# A nanobody interface on an Acinetobacter GyrI-like protein

A glutamate projects from a strand of the target, with a patch of hydrophobic side chains on one side and an aspartate-bearing loop nearby. The target is a GyrI-like small molecule binding domain-containing protein from Acinetobacter, and the binder is a 125-residue nanobody. All structures and outcomes described here are computed, and none is measured.

Target sequence: MQFKTPVTIVGAKPVDFKDDKTGRHYDYVTLYVEMPLDQSQGKNWGNAIEVFKWLDHTNIEKLKTLKAPLKCEMLVEAVSTGKETNLVCLDVYLPQAKPA

Starting nanobody: QVQLVETGGGLVQAGGSLRLSCAASGRTSGINIIAWFRQAPGTEREFVALIFWPGEAFYADSVKGRFVISRDNDKNMAYLQMNSLKSEDTAIYYCGAERRLTSGNLNSADSYDYWGQGTQVTVSS

Numbering runs sequentially along each chain and follows no antibody scheme. Target residues are always marked as such, and all others belong to the binder. Each round alters the working design, the best sequence found up to that point.

## CDR2 and CDR3 across the target face

Round 1 tests p.Gly55Val + p.Thr102Ile + p.Leu106Ser. Gly55 grazes target Met1, Thr102 lies loosely by target Glu50, Phe52 and Leu87, and Leu106 holds target Thr85 through side-chain contact and a backbone hydrogen bond. The set yields a much looser predicted binder, with no reliable pose. Added bulk at 55 and 102 or lost hydrophobic surface at 106 could be responsible.

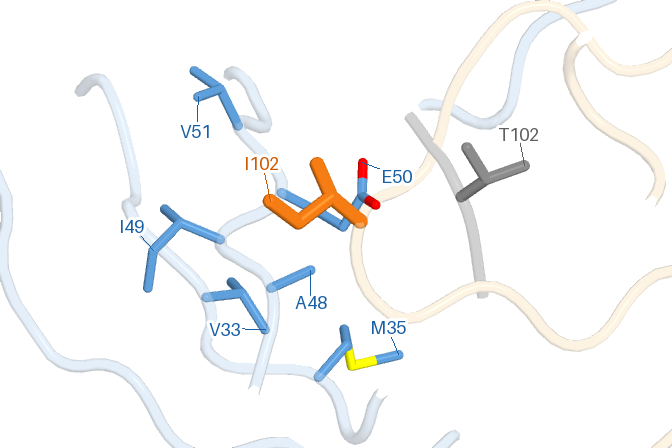
The p.Thr102Ile substitution, overlaid on the earlier pose near target Met35, Glu50 and Val51, with the old side chain gray, the new one orange and target residues blue. Each close-up shows one of several predicted models, with close polar atoms joined by dashes; the text goes by what most predictions agree on, which may be fewer bonds.

Round 2 introduces p.Phe52Ala + p.Thr102Gln + p.Tyr114Arg. The binder's Phe52 covers target Phe3, Ala78 and Leu87, Thr102 lies near target Glu50, and Tyr114 hydrogen-bonds to target Asp38. With these changes, predicted affinity is far lower, and the complex cannot be modelled with confidence. Alanine may leave the hydrophobic patch uncovered, although its effect is not isolated.

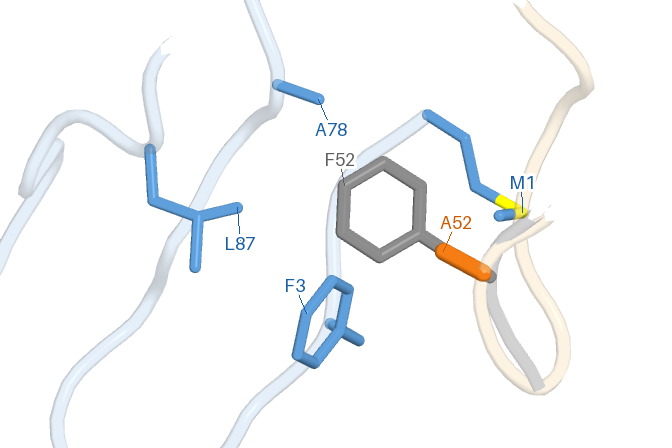
The p.Phe52Ala substitution, overlaid on the earlier pose beside target Phe3, Ala78 and Leu87.

Round 3 applies p.Glu56Gln + p.Asp113Ala + p.Tyr114Asn. Glu56 rests against target Met1 and hydrogen-bonds to its backbone, Asp113 sits near the like charge of target Asp38, and Tyr114 bonds to that aspartate. Against the working design, predicted binding is about equivalent, and the starting sequence stays. Gln56 keeps the same contacts, suggesting that charge is dispensable there. Ala113 touches target Asp38 without repulsion, which may offset Asn114 only brushing target Asp38 and Ser40.

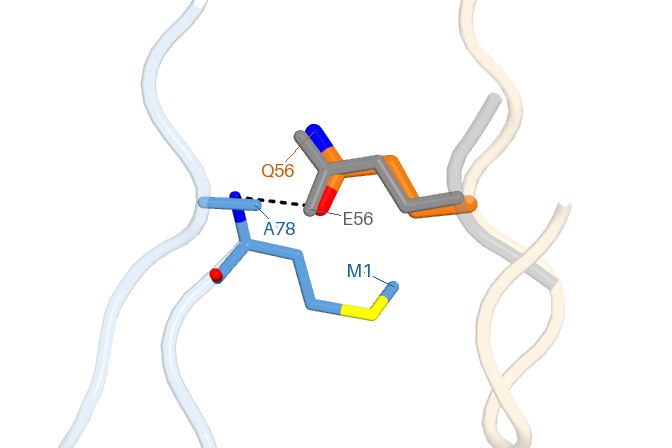
The p.Glu56Gln substitution beside target Met1 and Ala78.

Round 4 combines p.Glu98Arg + p.Leu101Ile + p.Asp113Gly. Glu98 has no steady contact, Leu101 sits among target Thr5, Met35, Phe52 and Leu87, and Asp113 faces target Asp38. The prediction is enhanced binding, and this variant becomes the working design.

Arg98 forms salt bridges with target Asp38 and Glu50, Ile101 keeps the leucine's partners, and the Gly113 backbone hydrogen-bonds to target Ser40. Arg100 gives up its salt bridge to target Glu50 and meets target Pro36, while Thr102 gains a hydrogen bond to that glutamate and Tyr114 reaches target Ser40. Removing two acids and adding a base plausibly suits this acidic surface.

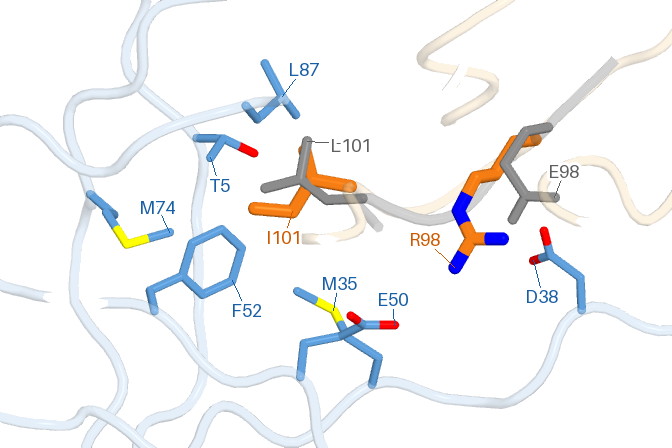
The p.Glu98Arg and p.Leu101Ile substitutions among target Met35, Asp38, Glu50, Phe52 and Leu87.

## The hydrophobic patch and its margins

Round 5 tests p.Leu50Ala + p.Glu56Leu + p.Arg100Gln. Leu50 touches target Thr85, Glu56 bonds to the target Met1 backbone, and Arg100 lies along target Met35 and Pro36. The modelled interaction loses much of its strength and has no dependable geometry. Leucine cannot make the side-chain hydrogen bond at 56, and the shorter residues at 50 and 100 probably cover less surface.

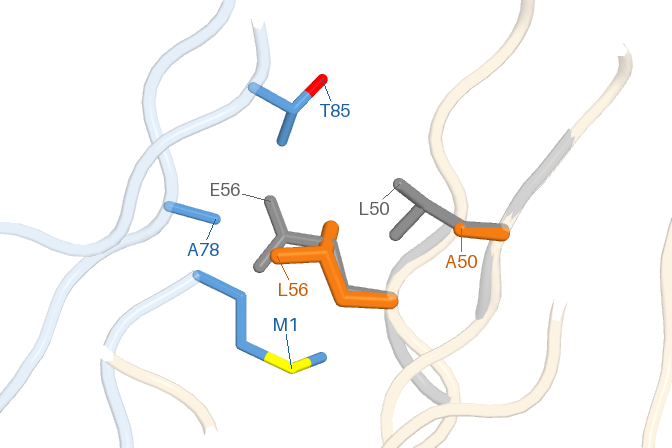
The p.Leu50Ala and p.Glu56Leu substitutions, overlaid on the earlier pose near target Met1, Ala78 and Thr85.

Round 6 makes p.Phe58Val + p.Ile101Leu. Phe58 spans target Ala78, Ser80 and Thr85, and Ile101 contacts target Thr5, Met35, Phe52 and Leu87. The pair yields a looser predicted binder and is not kept. Val58 reaches only target Thr85, apparently too short to replace the ring. Leu101 retains only target Thr5 and Leu87, but it made the fuller set of contacts in the starting design, so its fit seems to depend on its surroundings.

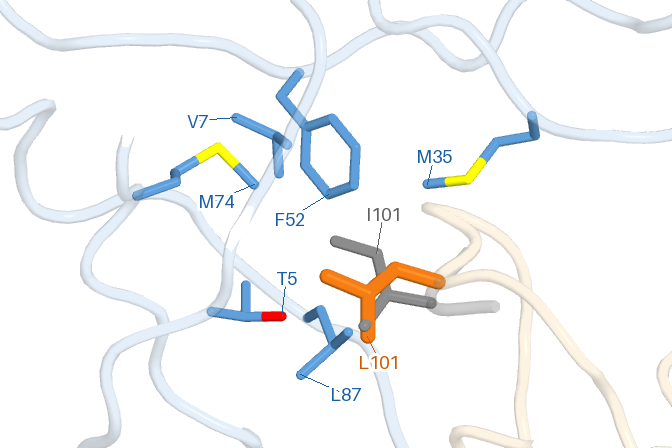
The p.Ile101Leu substitution among target Thr5, Met35, Phe52 and Leu87.

Round 7 introduces p.Pro54Gln + p.Leu106Ser + p.Asn107Leu. Pro54 meets target Met1 and Phe3, and Leu106 lies against target Thr85 and Leu87. Asn107 hydrogen-bonds to target Thr85 and the target Lys83 backbone. Once these are in the sequence, expected affinity is lower, and the placement is uncertain. The set puts polar groups at nonpolar contacts and a nonpolar group at a polar one, and any of these mismatches may contribute.

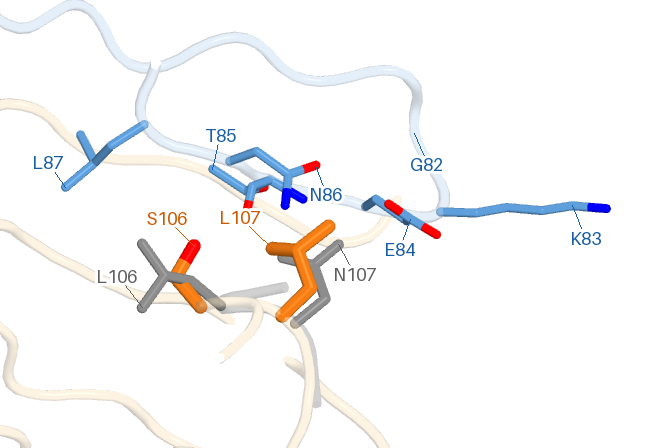
The p.Leu106Ser and p.Asn107Leu substitutions, overlaid on the earlier pose along target Lys83 to Leu87.

## Around target Glu50 and Asp38

Round 8 applies p.Ser103Val + p.Asn105Ser. Ser103 hydrogen-bonds to target Glu50 through both backbone and side chain, bonds to the target Val51 backbone and touches target Phe52. Asn105 lies against target Glu84 and bonds to the target Thr85 backbone. Relative to the working design, predicted binding is far weaker, with no credible pose. Valine lacks the hydroxyl, and serine at 105 may fall short of its partner.

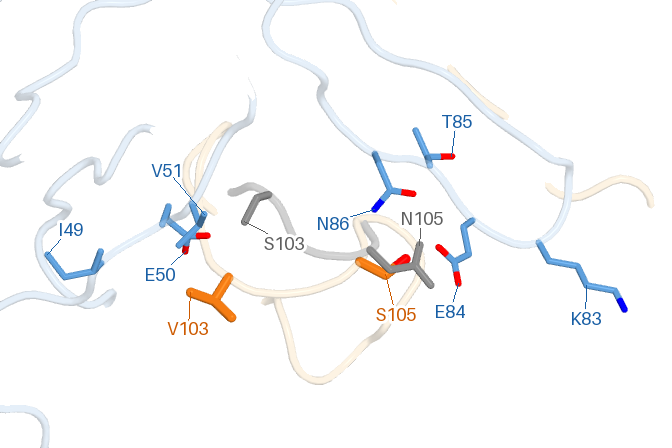
The p.Ser103Val and p.Asn105Ser substitutions, overlaid on the earlier pose near target Glu50, Val51, Glu84 and Thr85.

Round 9 tests p.Asn32Gln + p.Ser111Arg, in CDR1 and CDR3 respectively. Neither original residue makes steady contact with the target. The computed effect is enhanced binding, and both substitutions enter the working design. Gln32 just reaches target Phe3 and Thr5, Arg111 just reaches target Glu50, and Asn107 loses its side-on contact with target Lys83. These slight contacts do not explain the gain well, though extra positive charge near the glutamate may help.

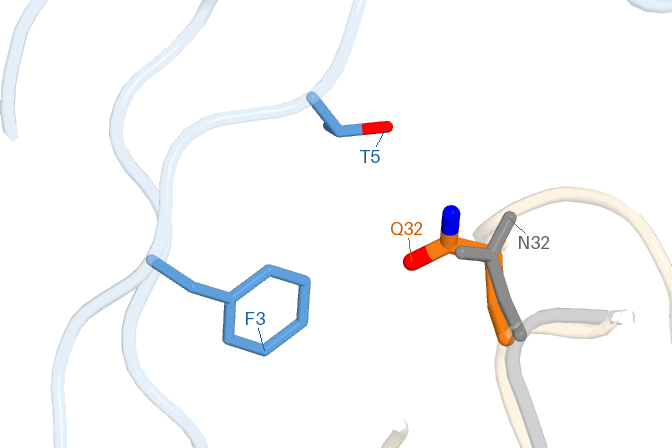
The p.Asn32Gln substitution near target Phe3 and Thr5.

Round 10 combines p.Arg98Lys + p.Ser103Gln + p.Asn107Val. Arg98 pairs with target Glu50, Ser103 bonds to target Glu50 and Val51, and Asn107 bonds to target Lys83 and Thr85. The predicted interaction is greatly weakened, and no pose is well supported. Lysine preserves the charge, so the likelier causes are glutamine's length and valine's lack of a polar side chain.

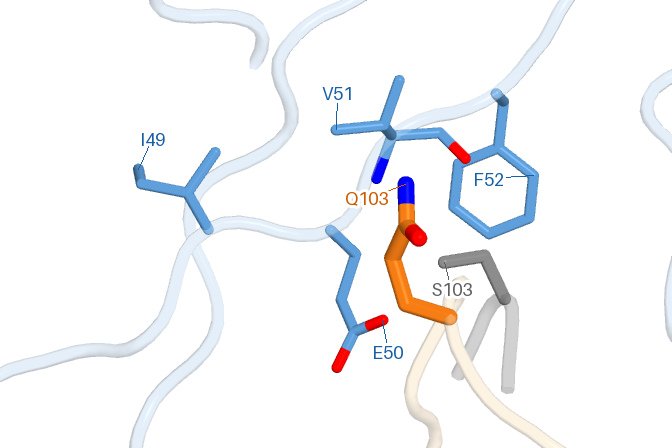
The p.Ser103Gln substitution, overlaid on the earlier pose beside target Glu50, Val51 and Phe52.

Round 11 makes p.Glu56Tyr + p.Ser103Tyr + p.Asn107Leu. The original side chains hydrogen-bond to target Met1, to target Glu50 and Val51, and to target Lys83 and Thr85, respectively. The result is a far looser predicted binder whose position is unresolved. Tyrosine has a hydroxyl, but its ring probably carries that group well beyond the spot serine fills.

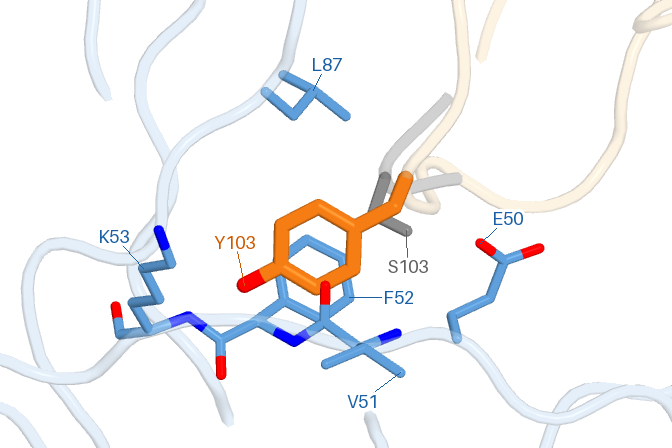
The p.Ser103Tyr substitution, overlaid on the earlier pose near target Glu50, Phe52 and Lys53.

Round 12 introduces p.Gly104Leu + p.Tyr114Asp. The Gly104 backbone bonds to target Asn86, while Tyr114 rests against target Asp38 and Gln39 and bonds to the latter's backbone. With both present, expected affinity is much lower, and the pose is unreliable. Leucine may crowd a close backbone approach, and aspartate would bring a like charge toward target Asp38.

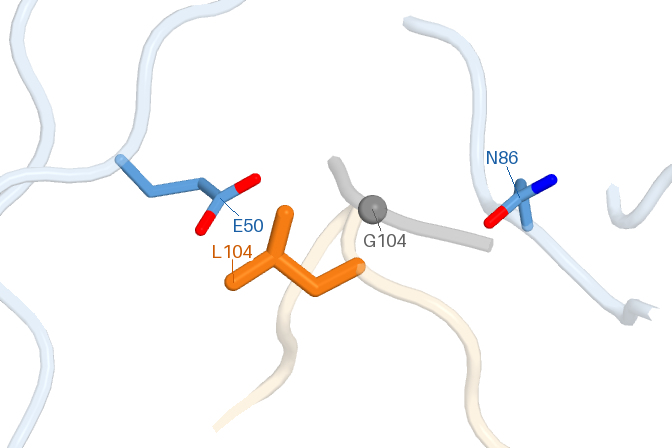
The p.Gly104Leu substitution near target Glu50 and Asn86.

Round 13 applies p.Thr102Val + p.Gly113Asp + p.Tyr114His. These positions hydrogen-bond to target Glu50, Ser40 and Gln39, respectively. Compared with the working design, modelled binding is far weaker. Val102 still touches target Glu50, Asp113 and His114 touch target Asp38, and Ile101 gains target Val7, but the hydrogen bonds at the substituted positions are gone. Their loss, together with an acid restored beside target Asp38, plausibly explains the decline.

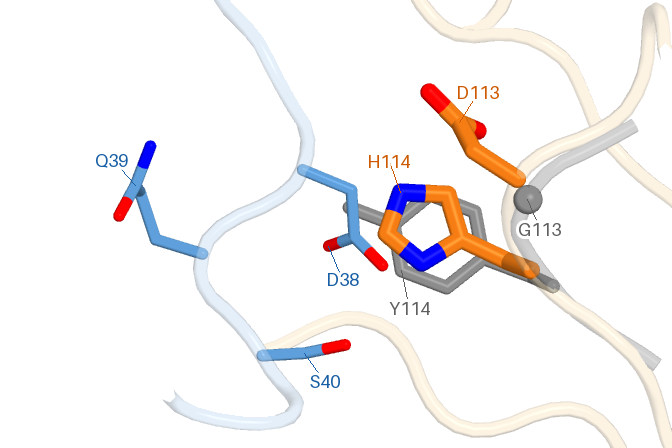
The p.Gly113Asp and p.Tyr114His substitutions beside target Asp38, Gln39 and Ser40.

## Around target Thr85

Round 14 tests p.Leu50Arg + p.Glu56Asp + p.Tyr114His. Leu50 contacts target Thr85, Glu56 bonds to target Met1, and Tyr114 lies along target Asp38 and Gln39. The prediction is sharply reduced binding, without a trustworthy complex. Arginine may fit poorly in leucine's place, and aspartate may lack the reach shared by glutamate and glutamine.

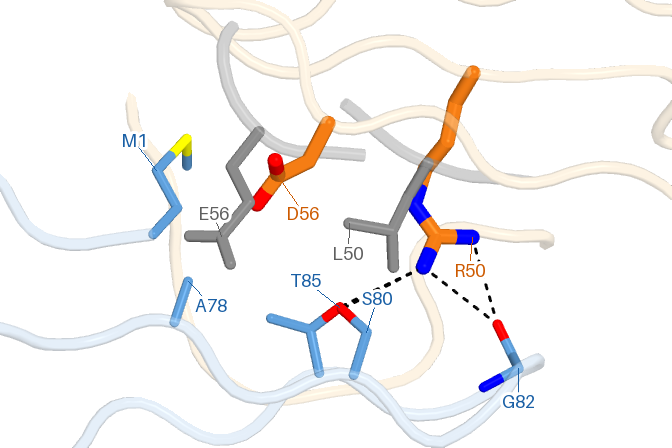
The p.Leu50Arg and p.Glu56Asp substitutions near target Met1, Ser80 and Thr85.

Round 15 combines p.Leu50Arg + p.Phe58Leu + p.Arg99Gly. Leu50 and Phe58 both meet target Thr85, Phe58 also covers target Ala78 and Ser80, and Arg99 grazes target Asp38. The computed interaction loses considerable strength and settles into no clear arrangement. Disturbed packing around the threonine is one possible cause, and lost positive charge is another.

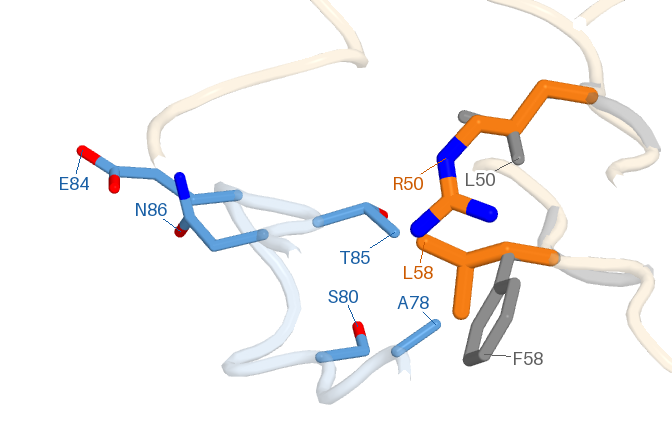
The p.Leu50Arg and p.Phe58Leu substitutions, overlaid on the earlier pose near target Ala78, Ser80 and Thr85.

Round 16 makes p.Phe58Val + p.Ser103Pro. Phe58 covers target Ala78, Ser80 and Thr85, and Ser103 bonds to target Glu50 and Val51. The pair yields a much looser predicted binder with an undetermined pose. The drop exceeds that of round 6, which also carried Val58. This points toward proline, which has neither a hydroxyl nor a backbone NH to donate.

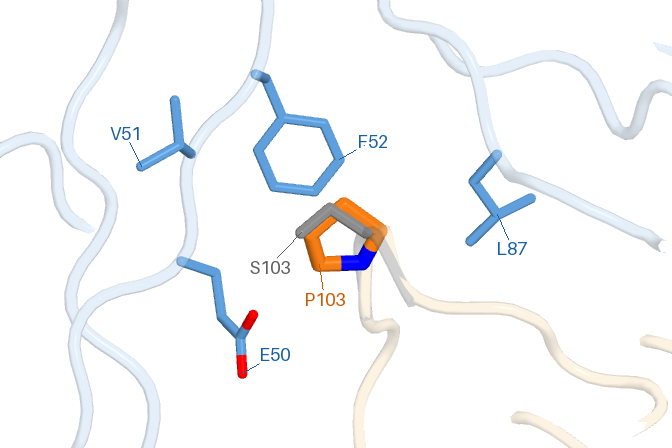
The p.Ser103Pro substitution beside target Glu50, Val51 and Phe52.

Round 17 introduces p.Ser103Gly + p.Asn105Asp + p.Leu106Pro. Ser103 engages target Glu50 and Val51, while Asn105 and Leu106 both bond to the target Thr85 backbone. With these in place, predicted affinity is far lower, and no convincing pose emerges. Each change removes a potential hydrogen-bond donor, and Asp105 may also repel target Glu84.

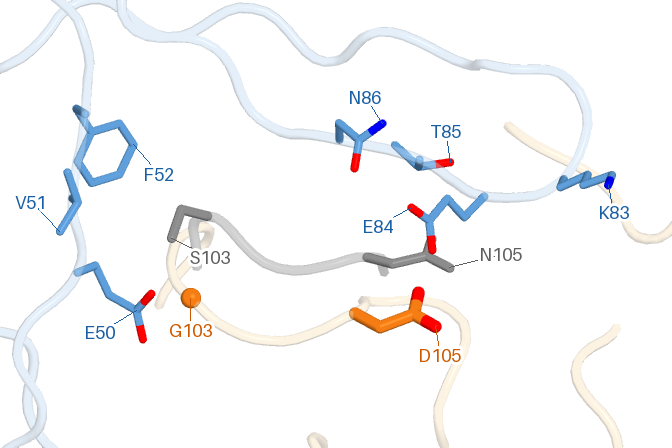
The p.Ser103Gly and p.Asn105Asp substitutions near target Glu50, Val51, Glu84 and Thr85.

Round 18 applies p.Phe52Leu + p.Trp53Arg + p.Asn107His. The binder's Phe52 covers target Phe3, Ala78 and Leu87, and Trp53 has no steady contact. Asn107 touches target Glu84 and bonds to target Lys83 and Thr85. Against the working design, predicted binding is far stronger, and all three substitutions are carried forward.

His107 preserves the hydrogen bonds and lies against target Lys83, Glu84 and Thr85, so its ring appears to add surface while keeping polarity. Leu52 only skims its former partners, but Gln32 and Ile101 now press against target Phe3, perhaps using the vacated space. Arg53 makes no steady contact, and the share due to each substitution is unknown.

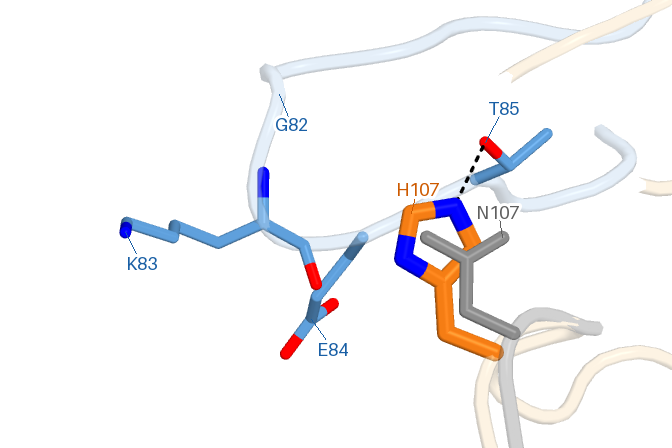
The p.Asn107His substitution beside target Gly82, Lys83, Glu84 and Thr85.

Round 19 tests p.Arg100Phe + p.Thr102His + p.Asn105His. Arg100 bonds to the target Pro6 backbone and lies along target Met35 and Pro36. Thr102 bonds to target Glu50, and Asn105 to the target Thr85 backbone. The computed effect is a large reduction in binding, with no secure pose. Phenylalanine cannot supply arginine's hydrogen bond, and the histidine rings may be too bulky for their sites.

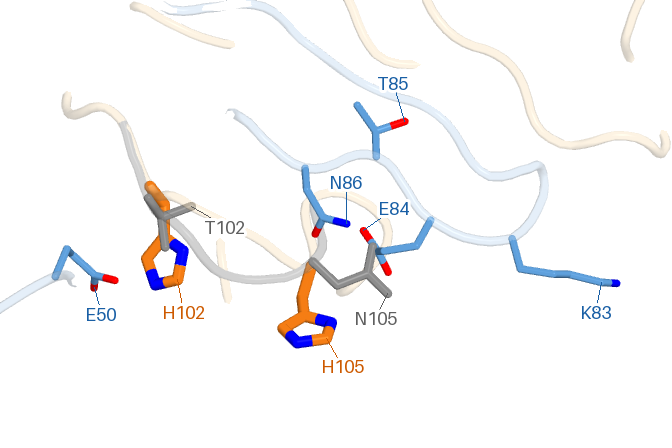
The p.Thr102His and p.Asn105His substitutions near target Glu50, Glu84 and Thr85.

## The complete interface

The best design is that of round 18, which has a confidently modelled interface and is predicted to bind far more strongly than the start. It carries p.Asn32Gln + p.Phe52Leu + p.Trp53Arg + p.Glu98Arg + p.Leu101Ile + p.Asn107His + p.Ser111Arg + p.Asp113Gly.

Final nanobody: QVQLVETGGGLVQAGGSLRLSCAASGRTSGIQIIAWFRQAPGTEREFVALILRPGEAFYADSVKGRFVISRDNDKNMAYLQMNSLKSEDTAIYYCGARRRITSGNLHSADRYGYWGQGTQVTVSS

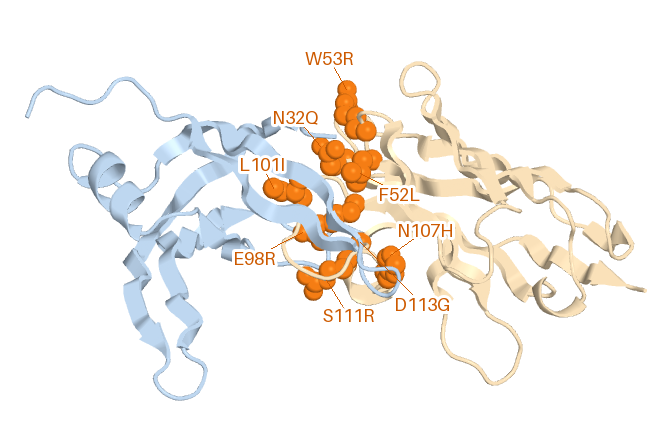
The final complex, with the target pale blue, the binder pale orange and side chains that differ from the start shown as orange spheres.

Because every round changes several residues, preferences at single positions remain inferences. Around target Glu50, the predictions favor positive charge and small hydroxyl side chains, supplied by Arg98, Thr102 and Ser103. Every variant that replaces Thr102 or Ser103 is predicted to bind far more weakly.

On the hydrophobic patch, the models favor Ile101 among target Phe3, Thr5, Met35, Phe52 and Leu87, bordered by Pro54 and the long side chain of Arg100. They also favor Leu50, Leu106 and an aromatic ring at 58 around target Thr85. Polar contacts complete the interface, with glutamate or glutamine at 56 for target Met1, Tyr114 along target Asp38 to Ser40, and Asn105 and His107 along target Lys83 to Thr85.

The predictions disfavor acidic side chains facing target Asp38 or Glu50, purely nonpolar residues at 107, and added bulk or proline where residues 102 to 106 run close to the target's strands.